The surface the binder covers on this target is a mixed one: greasy side chains on neighbouring strands, a loop carrying acidic residues, and part of a helix. The target is a phage protein, or perhaps one domain of it, and the binder is a nanobody. Every structure and every outcome below was computed by a structure prediction model, not measured, so whether any of these designs really binds is unknown.

Target sequence: MAKYRKKPVEVEAFLFDVDPAPDWFIEKTNSREIVLGYEMDSVFCLIPTLEGQMYGSAGDYIIKGIQGEIYPCKADIFEATYEKVE
Starting nanobody: QVQLVESGGGLVQAGGSLRLSCAASGSSFKAYSAGWYRQAPGKQRELVATIFSFGKEIYADSVKGRFTISRDNAKNTVYLQMNSLKPEDTAVYYCRHGVREKKRLEYYWGQGTQVTVSS

Predicted starting complex, target first:
């Protein structure tokens, strides 16, 4: 039985509606590929992905993957699966 | 600690204008989002306008084209310019500021300022 080890990768990420947004996110909101909206008392973003349109809430991480794909991730999931590399 | 102080409310005739101000201490609007909310008697508090840290603005449909949110980072103040006011705009207006504290989003609210629009 062959064993494999996954190659390590680094991604860019920020907390939506919390951290300053990076240029790659801002550019997508300017082009309206990423749509900004609101509910009663909070803001959200809609992000197109290969699996469909995903909903990013305030306080979620927005991730830019190594192939440039952008997607949201719940903060607790992100913090359990990623570490800051600085 | 974060404190928000609203000002600029009052009584105005329909068709008139008011400018609300929200000054922050203990946090910077430059780094975080800020917004204006309102609550009329017997109704739920609703979003009026928000401005993201990166400058994009969102407005409730009921106020689009009449209200403008803006930010003055030097004065650490967020404004709401309200034009073409209608009686249905009568409400207590609240400033809200979201900040990141220990990886958590925390919201702070001002005391509210009354806006009354007479017909």
């Amino acid at each position: 039985m062959a064993k494999y080890r996954k190659k390590p990768v680094e991604v860019e990420a920020f907390l939506f509606d919390v951290d300053p947004a990076p240029d790659w996110f801002i550019e997508k909101t300017n082009s309206r590929e990423i749509v900004l909206g609101y509910e009663m008392d909070s803001v959200f973003c809609l992000i197109p992905t290969l699996e469909g349109q995903m909903y990013g809430s305030a306080g979620d991480y927005i991730i830019k993957g190594i192939q440039g794909e952008i997607y949201p991730c719940k903060a607790d999931i992100f913090e359990a699966t990623y570490e800051k590399v600085e | 600690q974060v404190q928000l102080v609203e000002s600029g409310g009052g009584l105005v005739q329909a068709g008139g204008s008011l400018r609300l101000s929200c000054a922050a201490s203990g946090s910077s609007f430059k780094a975080y989002s800020a917004g204006w909310y309102r609550q009329a008697p017997g109704k739920q508090r609703e979003l009026v306008a928000t401005i993201f840290s990166f400058g994009k603005e969102i407005y409730a449909d009921s106020v689009k084209g009449r209200f403008t949110i803006s930010r003055d980072n030097a004065k650490n103040t967020v404004y709401l310019q309200m034009n073409s006011l209608k009686p249905e705009d009568t409400a207590v207006y609240y400033c809200r500021h979201g900040v990141r504290e220990k990886k958590r989003l925390e919201y702070y609210w001002g005391q509210g300022t009354q806006v009354t629009v007479s017909s």

Residues are numbered sequentially along each chain. In the starting model, the binder's CDR2 lies over the greasy strands: Phe52 meets target Phe16, Leu36 and Val43, while Phe54 meets Ala21, Phe25, Ile26 and Leu36. From CDR3, Arg100 forms a salt bridge with target Asp19. Each trial alters the running best, which at first is this starting design.

What happens when tyrosine 32 to leucine, in CDR1, is combined with phenylalanine 52 to proline, in CDR2? Tyr32 packs against target Val18, and Phe52 against Phe16, Leu36 and Val43.

The pair is predicted to be strongly deleterious, and the running best stands. The model finds no placement it trusts for either new residue. A likely reason is that proline is too small to replace the phenylalanine ring among greasy neighbours, though the trial doesn't separate the two mutations.

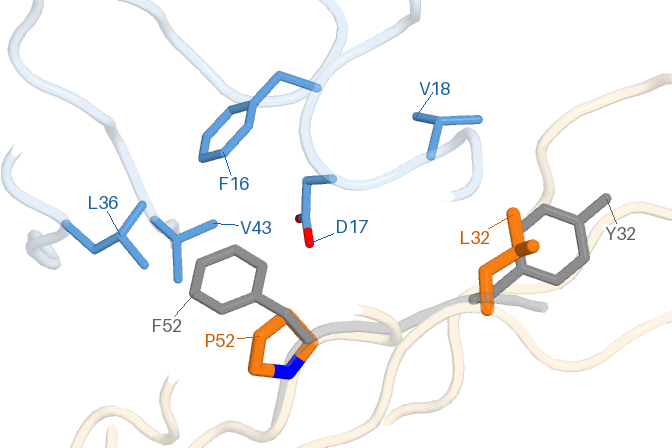
Tyrosine 32 to leucine and phenylalanine 52 to proline, laid onto the earlier design's pose: old side chains gray, new ones orange, target residues including Phe16, Val18, Leu36 and Val43 blue. Throughout, dashed lines are the polar contacts of just the one model drawn; a bond that most other predictions lack is treated as absent in the text.

Suppose position 52 becomes isoleucine and lysine 56 to tyrosine is made alongside it. Lys56, also in CDR2, packs on target Thr29, Asn30 and Leu36 and hydrogen-bonds to Asn30. Does the design gain?

No: this too is predicted to be strongly deleterious, and nothing is carried forward. The new contacts can't be read with confidence. Isoleucine is greasy but smaller than phenylalanine and has no ring, which may leave the strands less well covered.

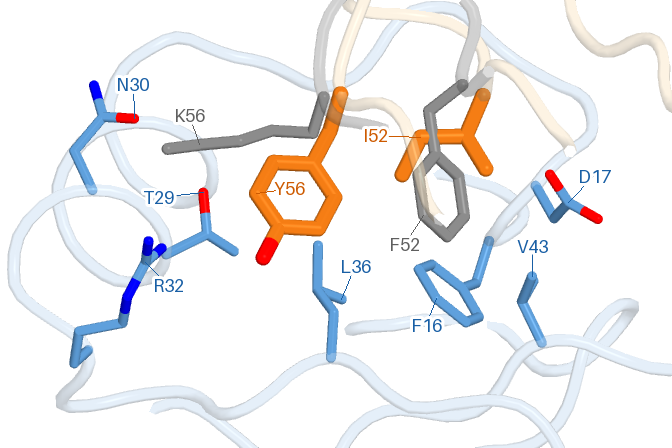
Phenylalanine 52 to isoleucine and lysine 56 to tyrosine, with target residues including Phe16, Asn30, Leu36 and Val43.

Now take three mutations together: phenylalanine 52 to valine, phenylalanine 54 to isoleucine, and lysine 103 to asparagine. Phe54 packs on target Ala21, Phe25, Ile26 and Leu36; Lys103, in CDR3, only grazes Glu79. How does the trio fare?

The prediction is strongly deleterious, so the running best is unchanged. No reliable interface emerges for the variant. Two aromatic rings are exchanged for smaller side chains, a plausible loss of greasy contact, but the blame can't be divided.

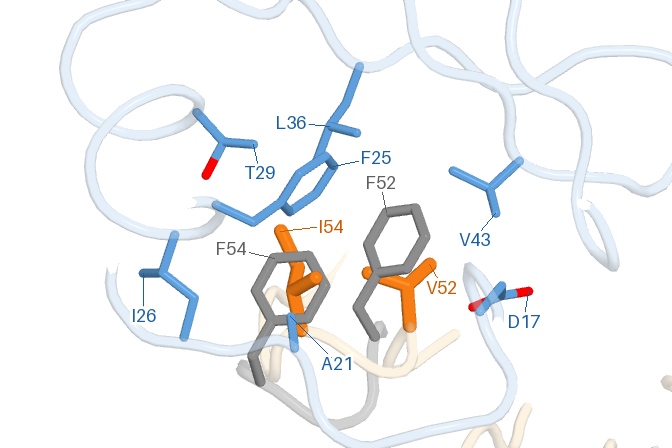
Phenylalanine 52 to valine and phenylalanine 54 to isoleucine, with target residues including Ala21, Phe25, Ile26, Leu36 and Val43.

What if lysine 56 to serine joins lysine 103 to glycine? The first lysine has its hydrogen bond to target Asn30; the second has little more than a brush with Glu79.

Together they are predicted to be neutral, and the running best is kept. Ser56 now only skims Thr29 and Leu36, while Gly103 lightly meets Leu15, Tyr61 and Glu79. It seems the contacts Lys56 gives up, hydrogen bond included, are not decisive here.

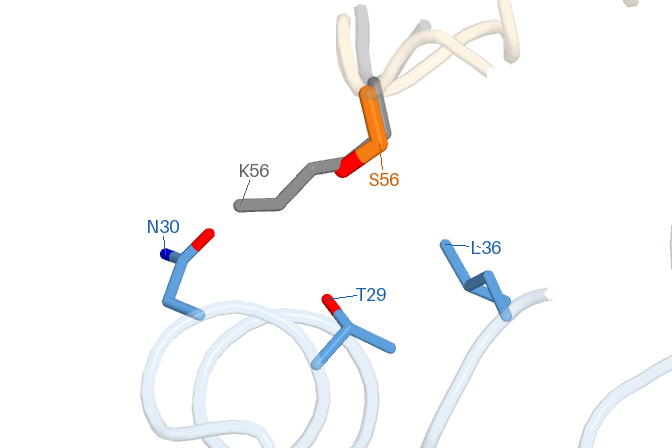
Lysine 56 to serine, with target residues Thr29, Asn30 and Leu36.

Consider serine 53 to aspartate, in CDR2, with arginine 96 to valine, in CDR3. Ser53 lies lightly against target Asp19, Pro20 and Ala21; Arg96 hydrogen-bonds to the backbone of Asp41. Is the exchange tolerated?

It is predicted to be strongly deleterious, leaving the running best in place. The variant's pose is too uncertain to list contacts. Aspartate brings a negative charge close to Asp19, which probably repels it; valine also can't replace arginine's hydrogen bond.

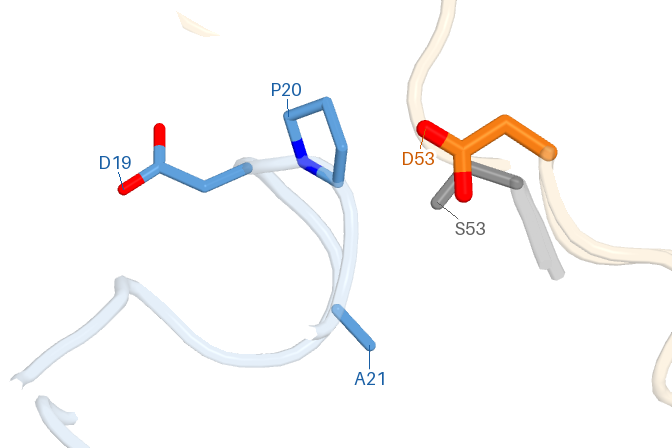
Serine 53 to aspartate, laid onto the earlier design's pose, with target residues Asp19, Pro20 and Ala21.

How much does the design depend on a side chain at position 52? This trial makes phenylalanine 52 to glycine, along with tyrosine 59 to phenylalanine, where Tyr59 in CDR2 merely grazes target Tyr38.

The pair is predicted to be deleterious, a clear loss but not among the largest. The running best remains. Its interface isn't resolved with confidence, yet glycine has no side chain to offer Phe16, Leu36 and Val43, which is the likelier source of trouble.

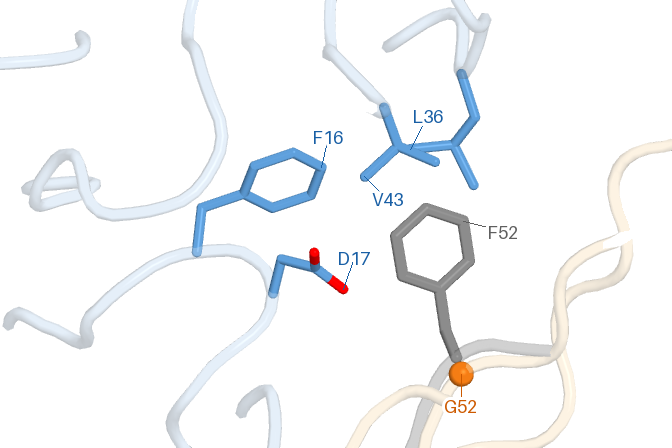
Phenylalanine 52 to glycine, laid onto the earlier design's pose, with target residues Phe16, Asp17, Leu36 and Val43.

Next come serine 28 to isoleucine and serine 33 to threonine, both in CDR1, with lysine 56 to glycine. Ser28 has no steady target contact, Ser33 hydrogen-bonds to target Asp17, and Lys56 reaches Thr29, Asn30 and Leu36. What is the result?

A strongly deleterious one, by prediction, so none of the three is adopted. The model gives no dependable contacts for them. Threonine keeps a hydroxyl, and position 56 has already accepted serine in a neutral pair, so the contacts don't explain the size of this loss.

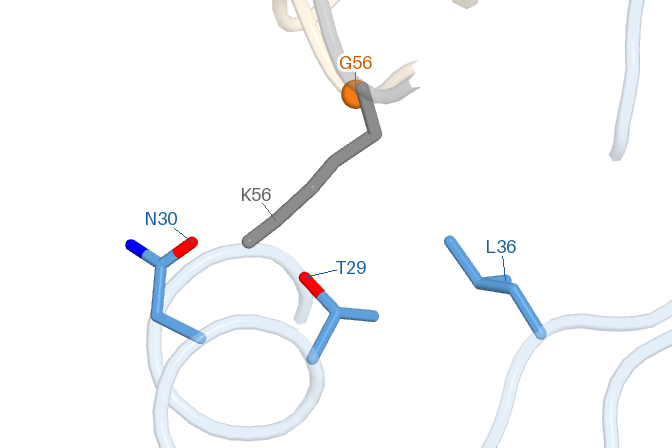
Lysine 56 to glycine, with target residues Thr29, Asn30 and Leu36.

Would phenylalanine 52 to valine work with isoleucine 58 to threonine as its partner? Ile58, in CDR2, packs on target Leu36, Gly37 and Tyr38, next to the area Phe52 covers.

This pair is predicted to be strongly deleterious, and the running best holds. Again no firm pose results. Valine is smaller than phenylalanine and threonine more polar than isoleucine, so both mutations plausibly weaken the same greasy region.

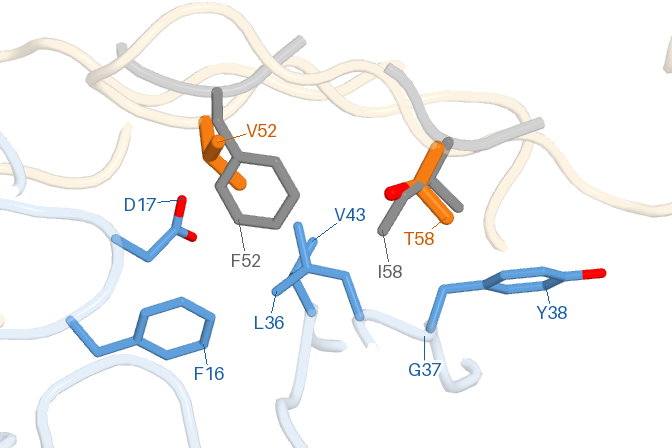
Phenylalanine 52 to valine and isoleucine 58 to threonine, with target residues including Phe16, Leu36, Tyr38 and Val43.

What follows from threonine 50 to leucine, in CDR2, plus arginine 100 to leucine, in CDR3? Thr50 packs on target Val43. Arg100 packs on Leu15 and Val18 and forms its salt bridge with Asp19.

The prediction is strongly deleterious; the running best goes forward as it was. Where the leucines settle is unclear. Leucine is uncharged and can't form the salt bridge with Asp19, a probable cost, though the change at 50 may contribute.

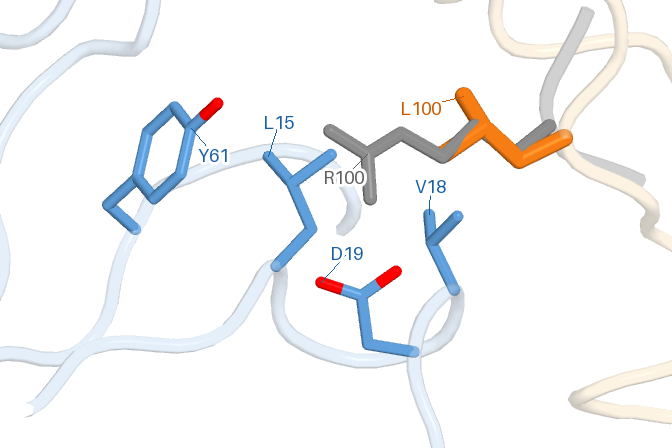
Arginine 100 to leucine, laid onto the earlier design's pose, with target residues Leu15, Val18, Asp19 and Tyr61.

Can methionine stand in for the ring? The trial combines phenylalanine 52 to methionine with serine 53 to glutamate and arginine 96 to asparagine. The old residues cover the greasy strands, touch Asp19 to Ala21 lightly, and hydrogen-bond to the backbone of Asp41, respectively.

The trio is predicted to be deleterious, plainly though not extremely, and is dropped. Its contacts remain unsettled. Glutamate, like aspartate before it, puts negative charge near target Asp19, which may count against it; methionine's own effect stays hidden.

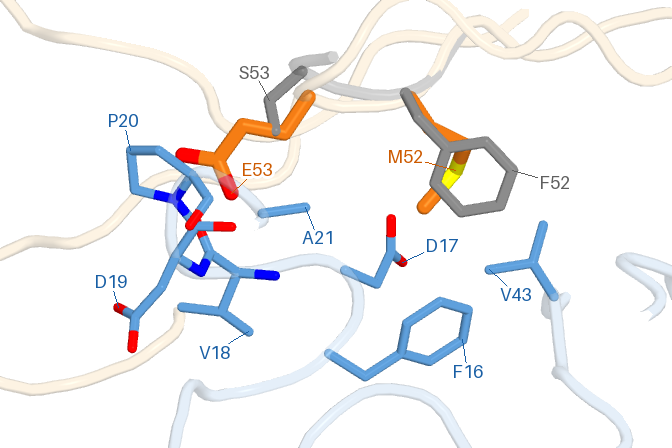
Phenylalanine 52 to methionine and serine 53 to glutamate, laid onto the earlier design's pose, with target residues including Phe16, Asp19, Ala21 and Val43.

Here serine 53 to leucine meets phenylalanine 54 to lysine. Ser53 has only light contact with the target loop, while Phe54 is surrounded by Ala21, Phe25, Ile26 and Leu36. Does the surface accept them?

Not according to the model, which predicts a strongly deleterious effect. The running best survives, and the variant has no trustworthy pose. Lysine's charge is a poor match for the greasy residues around position 54, the most probable reason.

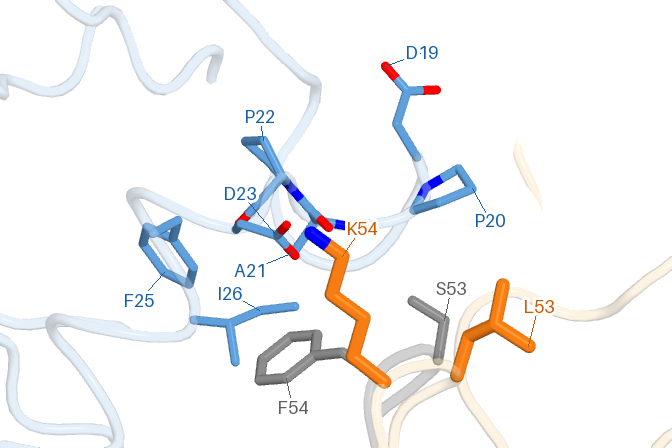
Serine 53 to leucine and phenylalanine 54 to lysine, laid onto the earlier design's pose, with target residues including Asp19, Ala21, Phe25 and Ile26.

If smaller residues fail at 52, what about a larger ring? Phenylalanine 52 to tryptophan is tried with leucine 105 to aspartate. Leu105, in CDR3, packs on target Val18 and Ala58.

The combination is predicted to be strongly deleterious, so the running best is retained. No clear interface is modelled. Aspartate sets a charge against greasy Val18 and Ala58, which may be enough to hurt; tryptophan isn't judged on its own.

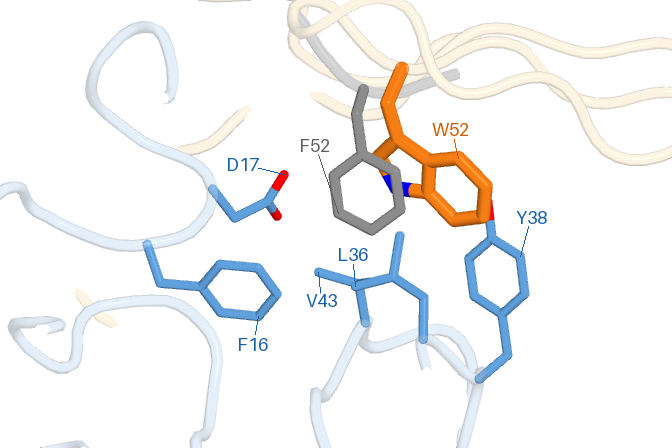
Phenylalanine 52 to tryptophan, with target residues including Phe16, Leu36, Tyr38 and Val43.

What does serine 28 to isoleucine do when paired with lysine 103 to glycine? Ser28 has no steady contact with the target, and Lys103 barely reaches Glu79.

They are predicted to be beneficial, and both are carried forward in a new running best. Ile28 still makes no steady contact, but the backbone of Gly103 now hydrogen-bonds to target Tyr61, and Ser33 packs on Asp17. Losing the side chain at 103 may let the backbone approach, though Ile28's share is unknown.

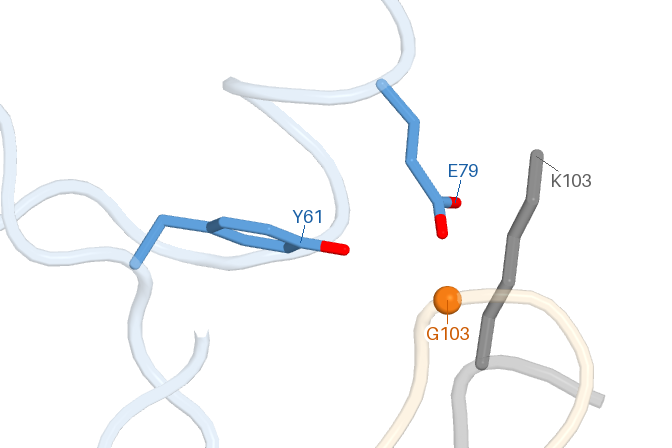
Lysine 103 to glycine, with target residues Tyr61 and Glu79.

On this background, consider glycine 98 to isoleucine, arginine 100 to glutamine and arginine 104 to lysine, all in CDR3. Gly98 grazes target Val18. Arg100 holds its salt bridge with Asp19 and also hydrogen-bonds to Tyr61; Arg104 packs on Ala75 and Glu79, with a salt bridge to the latter. What becomes of the design?

It is predicted to suffer a strongly deleterious effect, and the running best is unaltered. The modelled pose is not dependable. Glutamine is polar but uncharged, so the pairing with Asp19 is probably lost, whatever the other two mutations add.

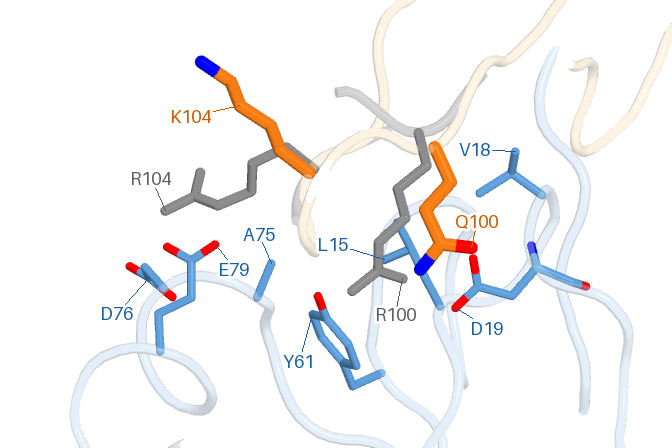
Arginine 100 to glutamine and arginine 104 to lysine, laid onto the earlier design's pose, with target residues including Asp19, Tyr61 and Glu79.

Does asparagine do any better at position 100? Arginine 100 to asparagine comes with tyrosine 59 to isoleucine. Arg100 has the same contacts with Leu15, Val18, Asp19 and Tyr61, and Tyr59 just touches Tyr38.

The answer is no: the pair is predicted to be strongly deleterious and is set aside. Contacts can't be assigned reliably. Asparagine is shorter than arginine and has no charge to set against Asp19, a likely handicap.

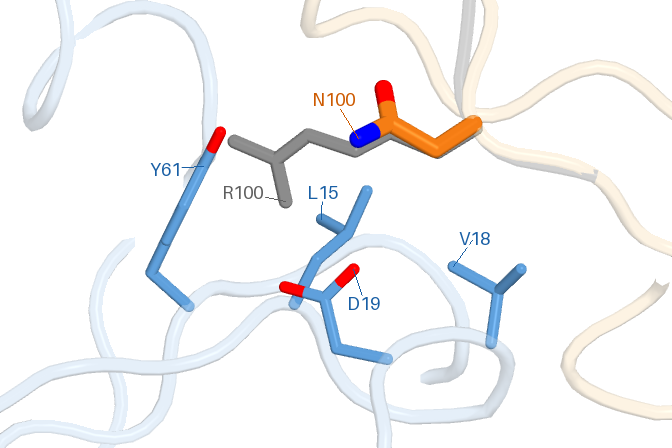
Arginine 100 to asparagine, laid onto the earlier design's pose, with target residues Leu15, Val18, Asp19 and Tyr61.

What is the effect of alanine 31 to isoleucine, in CDR1, phenylalanine 54 to tryptophan, and leucine 105 to alanine? Ala31 lightly touches target Val18 and Pro20, Phe54 packs on Ala21, Phe25, Ile26 and Leu36, and Leu105 packs on Val18, Ala58 and Gly59.

The trio is predicted to be strongly beneficial, and all three mutations enter the running best. Trp54 keeps all four of its predecessor's partners, while Ala105 keeps only Val18 and Ile31 has no steady contact. Hydrogen bonds from Lys56 to Asn30 and from Arg96 to the Asp41 backbone disappear. Tryptophan's larger aromatic surface may explain the gain, but no trial isolates it.

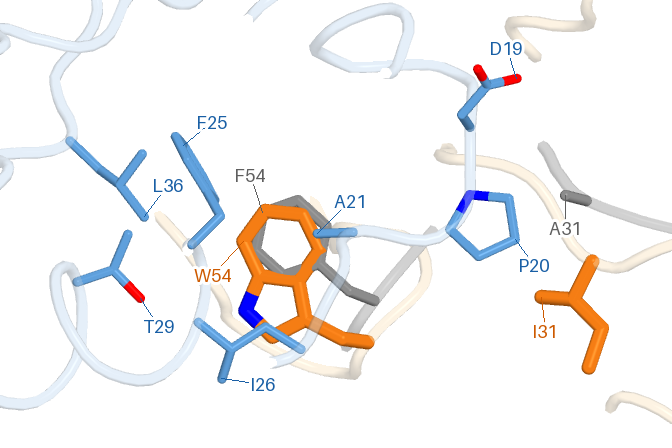
Alanine 31 to isoleucine and phenylalanine 54 to tryptophan, with target residues including Pro20, Ala21, Phe25, Ile26 and Leu36.

How does the new running best respond to tyrosine 59 to aspartate and tyrosine 107 to glutamate? Tyr59 grazes target Tyr38; Tyr107, in CDR3, packs on Asp17 and Val18 and hydrogen-bonds to Asp17.

Poorly: the pair is predicted to be strongly deleterious and isn't kept. Asp59 still grazes Tyr38, but Glu107 has no steady contact. Tyr32 gains packing on Asp19, while Arg100 and Gly103 lose their hydrogen bonds to Tyr61, and Arg104 its contact with Asp76. Glutamate near Asp17 probably suffers from like charges repelling.

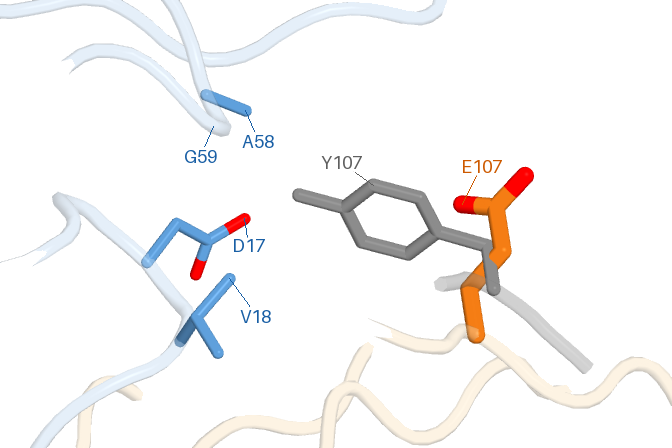
Tyrosine 107 to glutamate, with target residues Asp17, Val18, Ala58 and Gly59.

Could a new charge at position 52 pay its way? Phenylalanine 52 to arginine is tested with arginine 96 to lysine and glycine 98 to serine. Phe52 packs on Phe16, Leu36 and Val43, Arg96 now has a salt bridge with target Asp17, and Gly98 grazes Val18.

The trio is predicted to be strongly deleterious, so the running best persists. Arg52 does form a salt bridge with Asp17, but Lys96 has no steady contact and Ser98 only grazes Asp17. Ser53 and Trp54 gain contact with Asp17, and Trp54 with Phe16, at the expense of Ala21. Thr50 loses Val43, and Leu47 its backbone pairing with Met40. A charged side chain probably suits this greasy area badly.

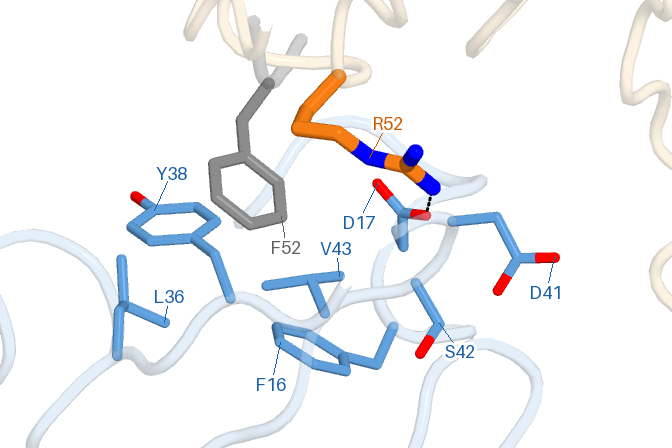
Phenylalanine 52 to arginine, with target residues including Phe16, Asp17, Leu36 and Val43.

Finally, what do serine 53 to arginine, glycine 103 to arginine and arginine 104 to asparagine do together? Ser53 hydrogen-bonds to the backbone of target Asp19, Gly103 uses its backbone to reach Tyr61, and Arg104 packs on Ala75, Asp76 and Glu79, with a salt bridge to Glu79.

They are predicted to be strongly deleterious, and none is kept. The binder sits in a different pose: Arg53 packs on Asp41 and forms a salt bridge with it, while Arg103 and Asn104 only skim Tyr38. Uncharged asparagine can't maintain the salt bridge with Glu79, one plausible contributor.

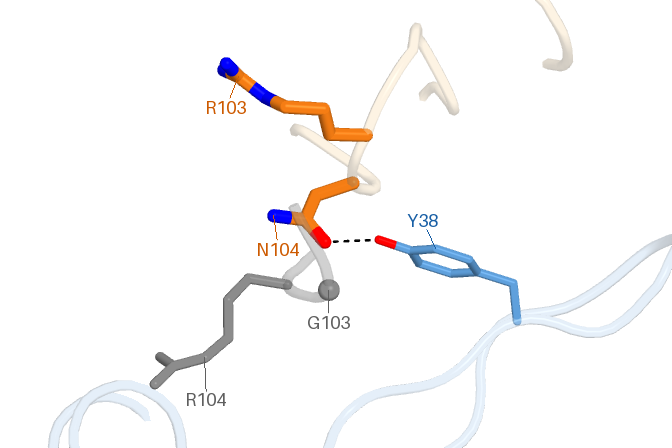
Glycine 103 to arginine and arginine 104 to asparagine, with the old binder laid onto the new pose and target residue Tyr38 drawn.

The overall best is therefore the design that gained Trp54. It differs from the start by isoleucine at 28 and 31, tryptophan at 54, glycine at 103 and alanine at 105. It is predicted to be far better than the start, with moderate confidence in its interface.

Best design: QVQLVESGGGLVQAGGSLRLSCAASGSIFKIYSAGWYRQAPGKQRELVATIFSWGKEIYADSVKGRFTISRDNAKNTVYLQMNSLKPEDTAVYYCRHGVREKGRAEYYWGQGTQVTVSS

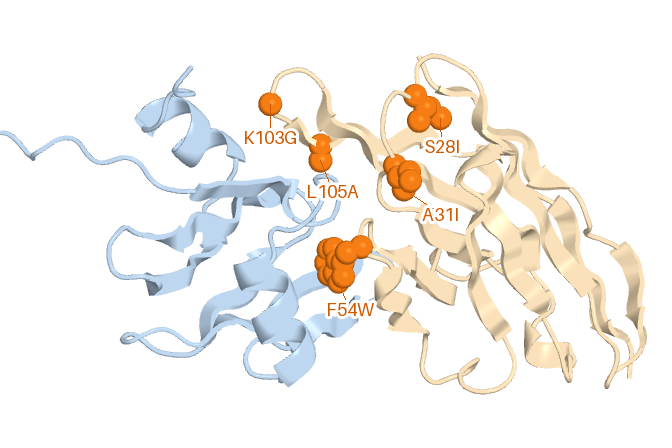
The whole final complex, with the target pale blue, the binder pale orange, and the side chains that differ from the start as orange spheres.

What, then, does this target want from a binder? The predictions favor a greasy CDR2 over the strands. Phenylalanine at 52 is the safest choice: smaller, larger and charged replacements all come out worse, though always with companion mutations. Position 54 favors a large aromatic, with tryptophan in the best design and isoleucine and lysine in failed ones. Isoleucine at 58 fits the same greasy region, but only one paired trial tests it.

CDR3 answers the target's acids. Arginine at 100 faces Asp19, and every uncharged substitute there appears in a failed trial. Arginines at 96 and 104 pair with Asp17 and Glu79 in the best model; even lysine at either position occurs only in failures, so positive charge alone may not be enough. Tyrosine at 107 also looks worth keeping beside Asp17.

Small residues have their place too. Serine at 53 outlasts acidic, greasy and basic replacements, glycine at 103 allows a backbone hydrogen bond to Tyr61, and alanine at 105 is compatible with the best design. Position 56 seems more forgiving, since serine there is part of a neutral pair. The main things to avoid are negative charge near Asp17 and Asp19, and charged side chains against the greasy strands. Because most mutations were tried in groups, these are leanings to test one at a time, not settled rules.